# Antibody Fv replacements against a DUF4296 domain protein

The target was a DUF4296 domain-containing protein from a Bacteroidales bacterium.

Target sequence: MKNVLLIIVLFSFLSCSKKETTNKDIIPKENLSEIIADIQKAQALVNLKKDSNMTVRNLRLTDYNKEILKKHNVSEDKYNKSIDFYSSNQKEFSILLEMVSKKLK

Starting Fv, numbered sequentially along each chain: VH: EVQLQESGPSLVKPSQTLSLTCSVTGDSITRYLWSWIRKFPGNKLEYMGYISRDGDTNYHPSLKSRISITRDTSKNQYYLQLNSVTTEDTATYYCARRFGSYWGQGTSVTVSS VL: DIVLTQSPATLSVTPGDSVSLSCRASQSVMFLFHWYQQKSHESPRLLIKYATFRRSGIPSRFSGSGSGTDFTLSINSVETEDFGMYFCQQALLPPHTFGGGTKLEIK

A model of the two together, with the target as the first chain:
């Protein structure tokens, strides 16, 4: 009975988290923080490679962003709309940014 | 398509209150935060403040004592009130969704005797 | 307040040139950074959001890069319609300050 109670509590917790995912246009905070962190890490890698042509550097970063979004199975539109959504509420945004910071160390 | 339109007086006397309205169509003002931004002569932009999805406000510290941003969700409008204006408040005033994803056309306001 | 310093203040170019506009923040703003264009007698238009993402409908010759404190807007092969003012904005901490602008003008 203890394992059944734990499963029920976990589903209730996941249901609360899933309330933010019932809008199919919005990425859940945890998943979004992973994507943001991956994009920030790609930016750091591009910056380590000294490139005198800024246009070439920016095109390379664009390609990495596309590949990261593809890896996470999300469109660029959905990614940007999700950040727009959370950033419109300062409390929600602070939570998202804290999750990102933890993923960057 | 989201559209924002500012309305209000184009001329205000010093010490009076500037009151502007932003009318929003194509989106609900309860879904995102909404901003007031102004552009001074000389092409300087100042972020004045916002009203959040929940109705909470945040104001630029230099304006905090005399600014108020409010909304009427039934009219899908939000408002700027700037008290005790001086000639330094002469600017083009914009309403904007979030930090600037969509902008109104702007309304030019002159503060002059 | 987070101060954004844009450079250069004015950039004179011939159509077809490729250019980069710089914006530096007084402290890290992570990725919470936007670029706007404002042509004469028009409202500002969002070009790049969250440092690197081009808004839908913005030509691919515009691109953004940077994270933390140093940000760049690049225009590959400037067209005549691109002349005007360019502003950066940070969106990490209120007040969400703007840079002083860079004027892109025809040489």

All structures and outcomes were computed predictions, untested by experiment.

## Round 1: serine in place of heavy-chain Phe99, leucine and aspartate in place of light-chain Phe31 and Tyr50

Phe99 grazed target Ser87; Phe31 contacted target Ile36, Gln40, Ile83 and Leu97; Tyr50 met target Ile83 and hydrogen-bonded to Asp84 and Ser87. The prediction stayed about level, so the starting design remained. Leu31 kept hydrophobic contacts, while Asp50 barely engaged. New salt bridges elsewhere may have compensated.

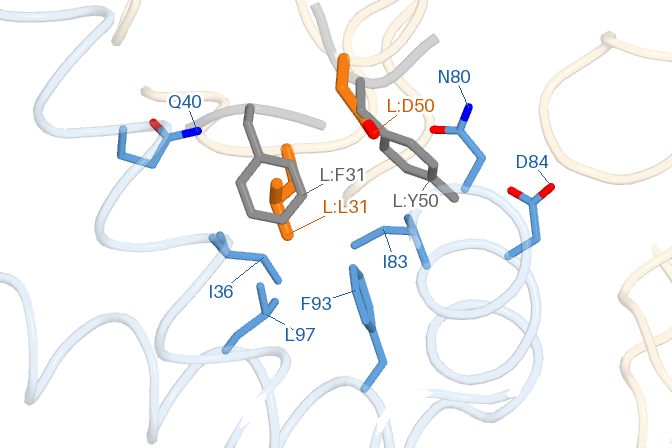
Light-chain Leu31 and Asp50 (orange) replace Phe31 and Tyr50 (gray) near target Ile36, Ile83 and Leu97 (blue). Dashes in these pictures mark polar contacts in a single prediction; the text follows the consensus of the predictions, so the two can differ.

## Round 2: serine and phenylalanine in place of light-chain Leu32 and Pro94

Leu32 rested against target Phe93; Pro94 had no stable partner. The variant came out far behind, with no reliably modelled complex. Losing hydrophobic contact or proline's rigidity could have been responsible.

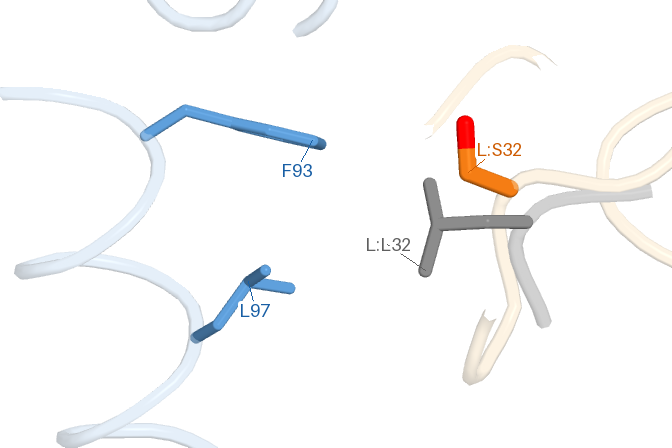
Serine in place of light-chain Leu32, near target Phe93 and Leu97.

## Round 3: histidine and phenylalanine in place of heavy-chain Tyr32 and Asp54

Tyr32 contacted target Asp84 and Ser88; Asp54 hydrogen-bonded to target Asn89. The score was essentially unchanged, and neither replacement was kept. His32 disengaged and Phe54 only brushed Asn89, losses perhaps offset by heavy-chain Arg98 hydrogen-bonding to Ser88.

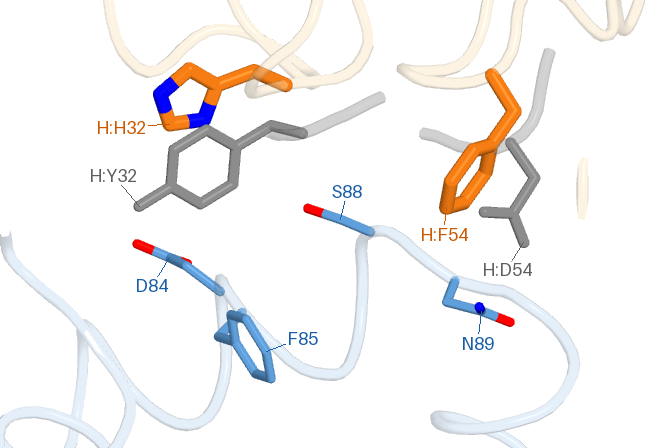
Heavy-chain His32 and Phe54 replacements, near target Asp84, Ser88 and Asn89.

## Round 4: phenylalanine and lysine in place of heavy-chain Leu33 and Arg98, leucine in place of light-chain Phe31

Leu33 touched target Ser88, Arg98 salt-bridged target Asp84, and Phe31 covered the patch around target Ile36. The modelled interface deteriorated sharply. No dependable arrangement emerged to show which replacement mattered.

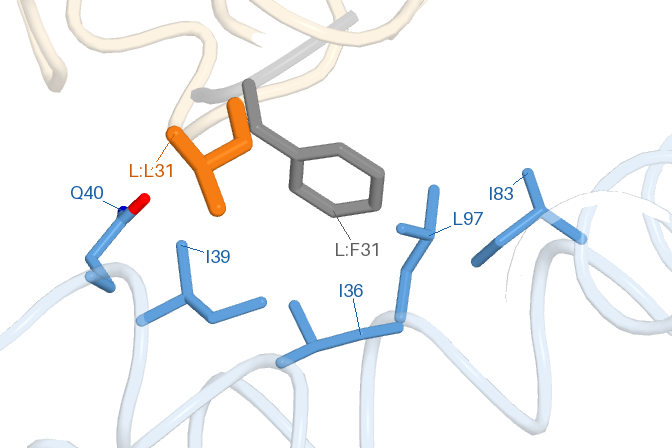
Leucine in place of light-chain Phe31, near target Ile36, Ile83 and Leu97.

## Round 5: tyrosine in place of heavy-chain Arg53, isoleucine and phenylalanine in place of light-chain Leu32 and Tyr50

The old residues lay against target Phe85, Phe93 and Ile83, respectively. This variant was inferior by the score. Tyr53 switched to target Asn89, Ile32 added target Leu97, and Phe50 kept Ile83 without tyrosine's hydrogen bonds. Light-chain Ser63 also released target Asn58, so the losses may have outweighed the gains.

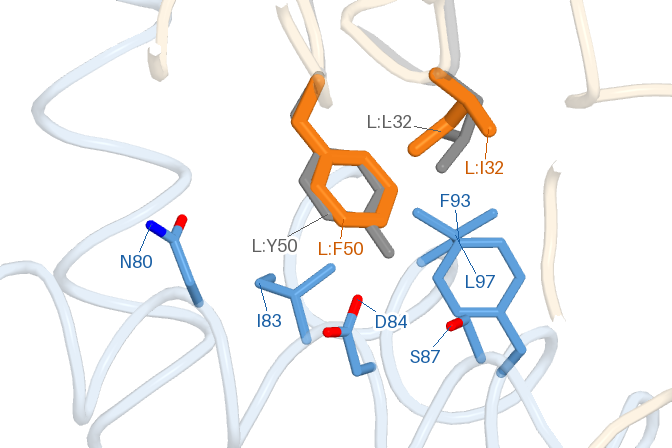
Light-chain Ile32 and Phe50 replacements, near target Ile83, Phe93 and Leu97.

## Round 6: serine and glutamate in place of heavy-chain Arg31 and Arg53, methionine in place of light-chain Phe31

Arg31 lacked lasting contacts, Arg53 touched target Phe85, and Phe31 occupied its largely hydrophobic patch. The design fell far behind and could not be placed with confidence. Charge reversal or losing the aromatic ring might have contributed.

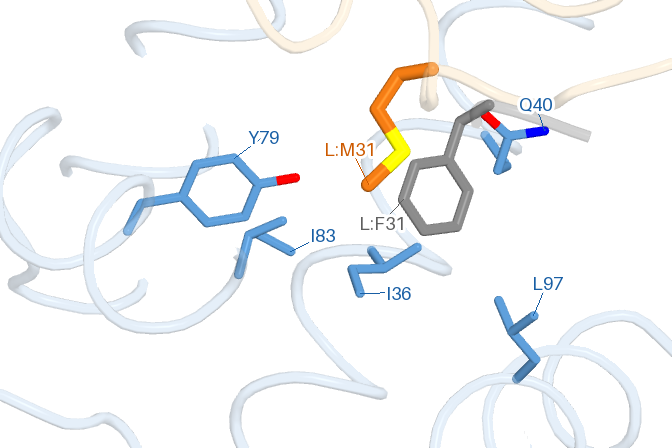
Methionine in place of light-chain Phe31, near target Ile36, Ile83 and Leu97.

## Round 7: arginine in place of light-chain Leu92

Leu92 scarcely reached target Leu97. The modelled interface improved, making this the best design so far. Arg92 found no consistent partner, and light-chain Thr72 left target Met54, so the contacts did not explain the gain.

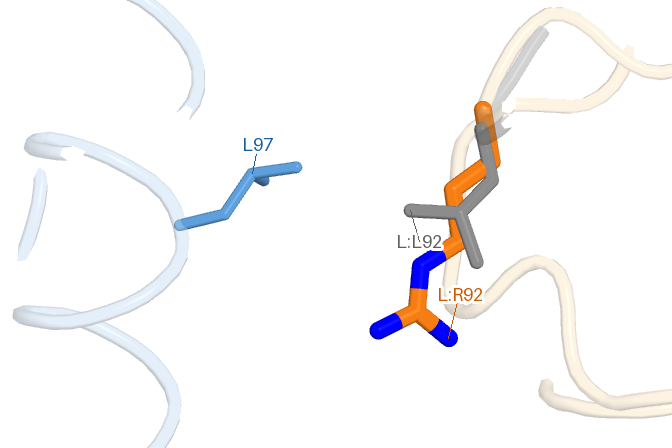
Arginine in place of light-chain Leu92, near target Leu97.

## Round 8: leucine and phenylalanine in place of light-chain Phe31 and Tyr50

Phe31 spanned target Ile36, Gln40, Ile83 and Leu97; Tyr50 shared Ile83 and hydrogen-bonded to target Asp84. The pair scored as markedly inferior. Leu31 reached only target Ile39 and Gln40, and Phe50 lost the hydrogen bond. Poorer hydrophobic coverage was a plausible cause, since leucine had retained Ile36 and Leu97 when tolerated in round 1.

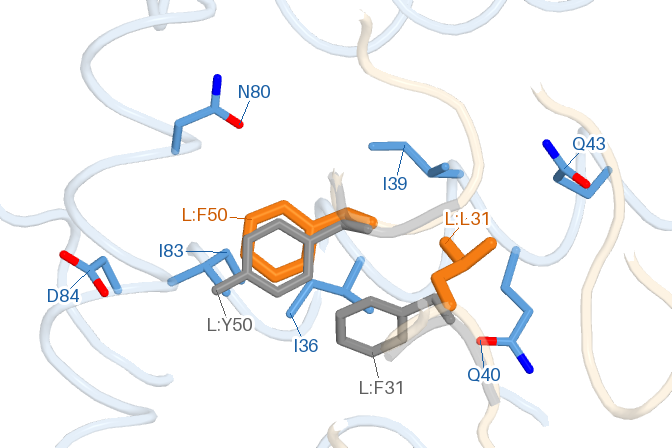
Light-chain Leu31 and Phe50 replacements, near target Ile39, Gln40 and Ile83.

## Round 9: lysine in place of heavy-chain Arg53, tyrosine in place of light-chain Phe53

Arg53 contacted target Phe85 and Ser88; Phe53 nestled among target Ile39, Asn65, Glu76, Tyr79 and Asn80. The modelled interface deteriorated. Lysine barely reached Phe85, and tyrosine retained only Glu76 and Asn80. Its hydroxyl may have suited this partly hydrophobic site poorly.

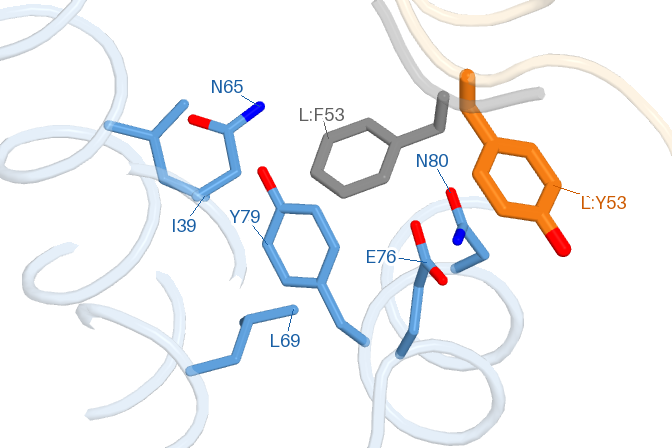
Tyrosine in place of light-chain Phe53, near target Ile39, Glu76 and Tyr79.

## Round 10: glycine in place of heavy-chain Arg98, tyrosine in place of light-chain Phe53

Arg98 salt-bridged target Asp84 and hydrogen-bonded to Ser87; Phe53 filled the site around target Ile39. The variant came out behind in the prediction. Gly98 disengaged, while Tyr53 met target Leu69, Glu76 and Tyr79 but again missed Ile39. Either loss could have mattered.

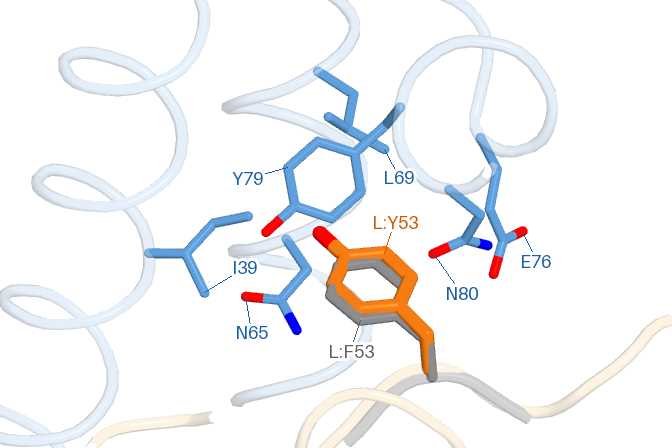
Tyrosine in place of light-chain Phe53, near target Leu69, Glu76 and Tyr79.

## Round 11: phenylalanine and glycine in place of light-chain Tyr50 and Ala91

Tyr50 engaged target Ile83 and Asp84; Ala91 skimmed target Phe93. Superior by the score, this became the best design so far. Phe50 lay against target Asn80 and Ile83, while Gly91 stayed marginal. Heavy-chain Arg97 took over the Asp84 salt bridge from Arg98, and heavy-chain Arg53 gained hydrogen bonds to the target backbone. Since Phe50 had also appeared in inferior designs, its value probably depended on its companions.

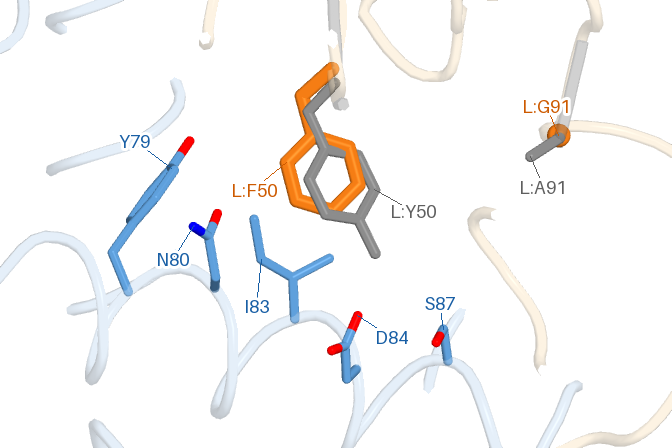
Light-chain Phe50 and Gly91 replacements, near target Asn80, Ile83 and Asp84.

## Round 12: glutamine, glutamate and proline in place of heavy-chain Trp34, Asp54 and Phe99

Trp34 lacked stable target contact, Asp54 hydrogen-bonded to target Asn89, and Phe99 touched target Ile83, Asp84 and Ser87. The trio came out ahead and was carried forward. Gln34 stayed uninvolved, Glu54 added packing to the Asn89 bond, and Pro99 merely grazed Asp84. Heavy-chain Tyr32 and Leu33 gained target Phe85 and Ser88, respectively, suggesting a loop adjustment that outweighed losing the Arg97 salt bridge.

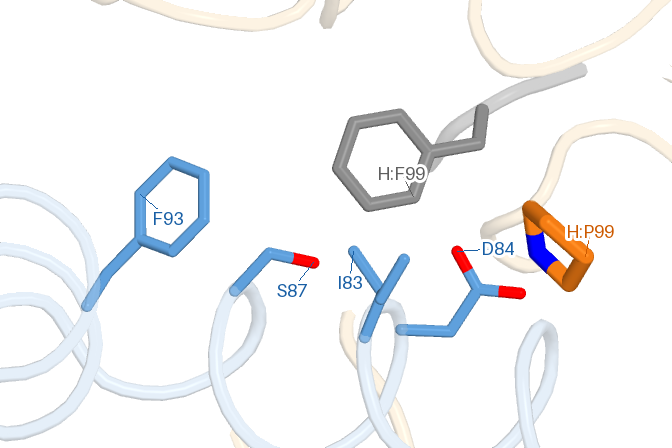
Proline in place of heavy-chain Phe99, near target Ile83, Asp84 and Ser87.

## Round 13: serine, aspartate and glycine in place of heavy-chain Arg31, Gly55 and Arg98

Arg31 brushed target Thr22 and Phe85, Gly55 had no regular partner, and Arg98 grazed target Asp84. These replacements left the design behind in the prediction. None engaged firmly, and heavy-chain Arg53 lost its backbone hydrogen bond with target Ser88, possibly through altered loop shape.

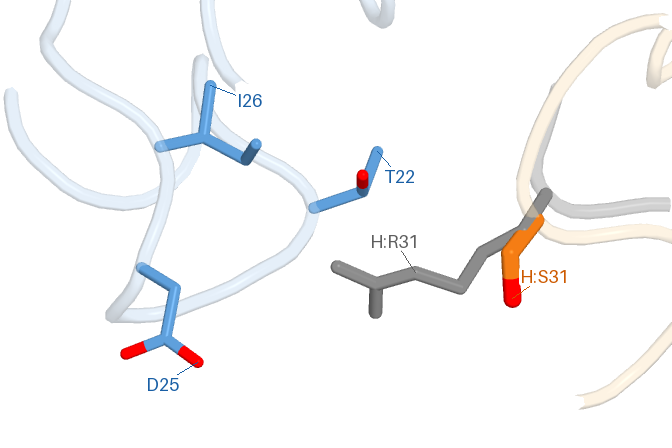
Serine in place of heavy-chain Arg31, near target Thr22, Asp25 and Ile26.

## Round 14: phenylalanine in place of heavy-chain Tyr32, tyrosine and phenylalanine in place of light-chain Arg54 and Arg92

Tyr32 contacted target Asp84 and Phe85; Arg54 skimmed target Glu76, and Arg92 target Phe93 and Leu97. The modelled interface deteriorated greatly. Phe32 added target Lys81, Phe92 settled against Leu97, and Tyr54 remained peripheral. Light-chain Thr52 and Ser67 lost hydrogen bonds to target Asn65 and Gln40, perhaps costing more than the packing returned.

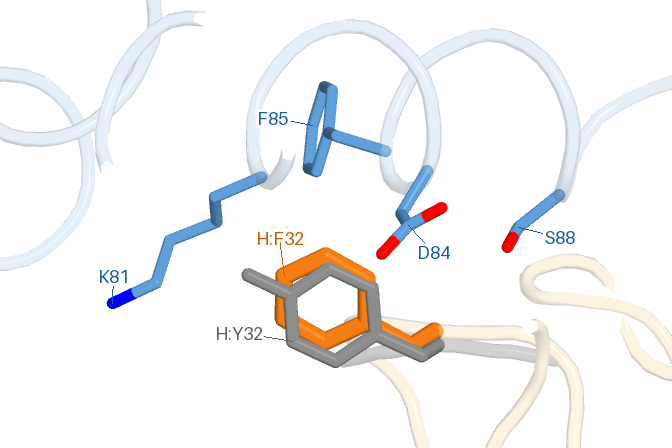
Phenylalanine in place of heavy-chain Tyr32, near target Lys81, Asp84 and Phe85.

## Round 15: tyrosine in place of light-chain Pro94

Pro94 hardly touched target Gln90. By the score, the variant was far inferior. Tyr94 made no persistent contact. As round 2 also suggested, this loop may have needed proline's rigidity or lacked room for an aromatic ring.

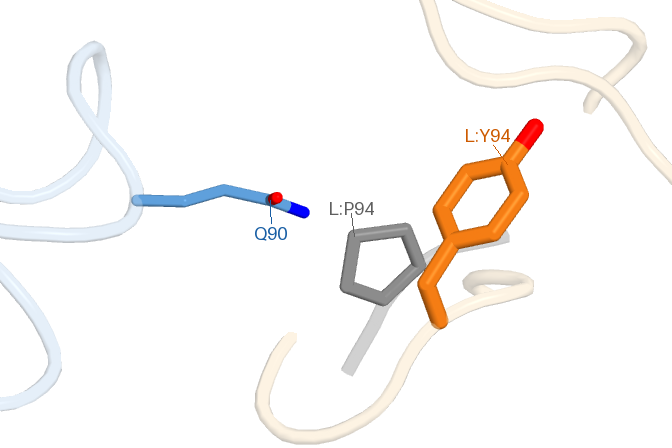
Tyrosine in place of light-chain Pro94, near target Gln90.

## Round 16: leucine in place of heavy-chain Arg31

Arg31 lightly touched target Thr22 and Phe85. Leucine came out behind in the prediction. It kept the same faint contacts, and heavy-chain Arg98 even gained a hydrogen bond, leaving the decline unexplained.

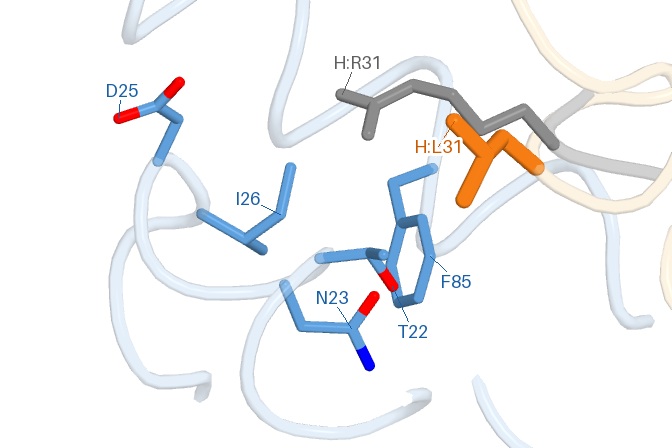
Leucine in place of heavy-chain Arg31, near target Thr22, Asp25 and Phe85.

## The overall best design and what the predictions favored

The round 12 design, which also carried the replacements from rounds 7 and 11, finished far ahead of the start, with a confidently predicted interface.

Final sequence: VH: EVQLQESGPSLVKPSQTLSLTCSVTGDSITRYLQSWIRKFPGNKLEYMGYISREGDTNYHPSLKSRISITRDTSKNQYYLQLNSVTTEDTATYYCARRPGSYWGQGTSVTVSS VL: DIVLTQSPATLSVTPGDSVSLSCRASQSVMFLFHWYQQKSHESPRLLIKFATFRRSGIPSRFSGSGSGTDFTLSINSVETEDFGMYFCQQGRLPPHTFGGGTKLEIK

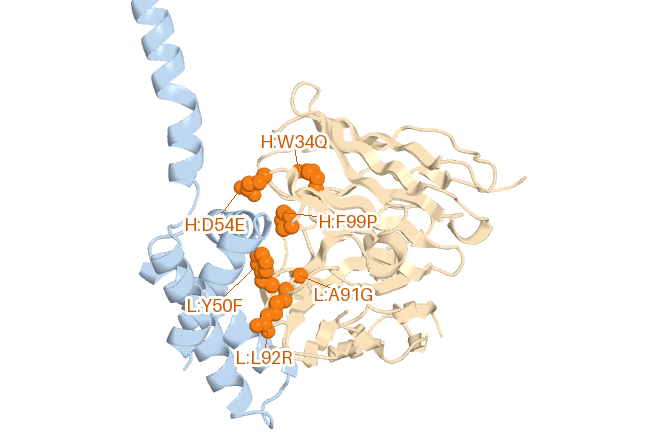
The final complex, with the target pale blue, the binder pale orange and changed side chains as orange spheres.

On the light chain, the predictions favored hydrophobic side chains against the target's helices: Phe31 on target Ile36, Ile83 and Leu97, Phe53 on target Ile39 and Tyr79, Leu32 on target Phe93, and Met30 on target Leu97. Phe50 suited target Ile83 in the retained combination. Small polar Thr52, Ser63 and Ser67 supplied hydrogen bonds to target Asn65, Asn58 and Gln40.

On the heavy chain, they favored aromatic Tyr32 and long Arg53 against target Phe85, backbone hydrogen bonds from Leu33 and Arg53 to target Ser88, and polar Glu54 and Tyr50 for target Asn89 and Gln90. A salt bridge to target Asp84 appeared dispensable.

The clearest replacements to avoid were tyrosine in place of light-chain Pro94 and leucine in place of heavy-chain Arg31, each tested alone. Replacing heavy-chain Arg53 or Arg98, or light-chain Leu32, Phe53 or usually Phe31, was also disfavored, though that evidence came only from combinations.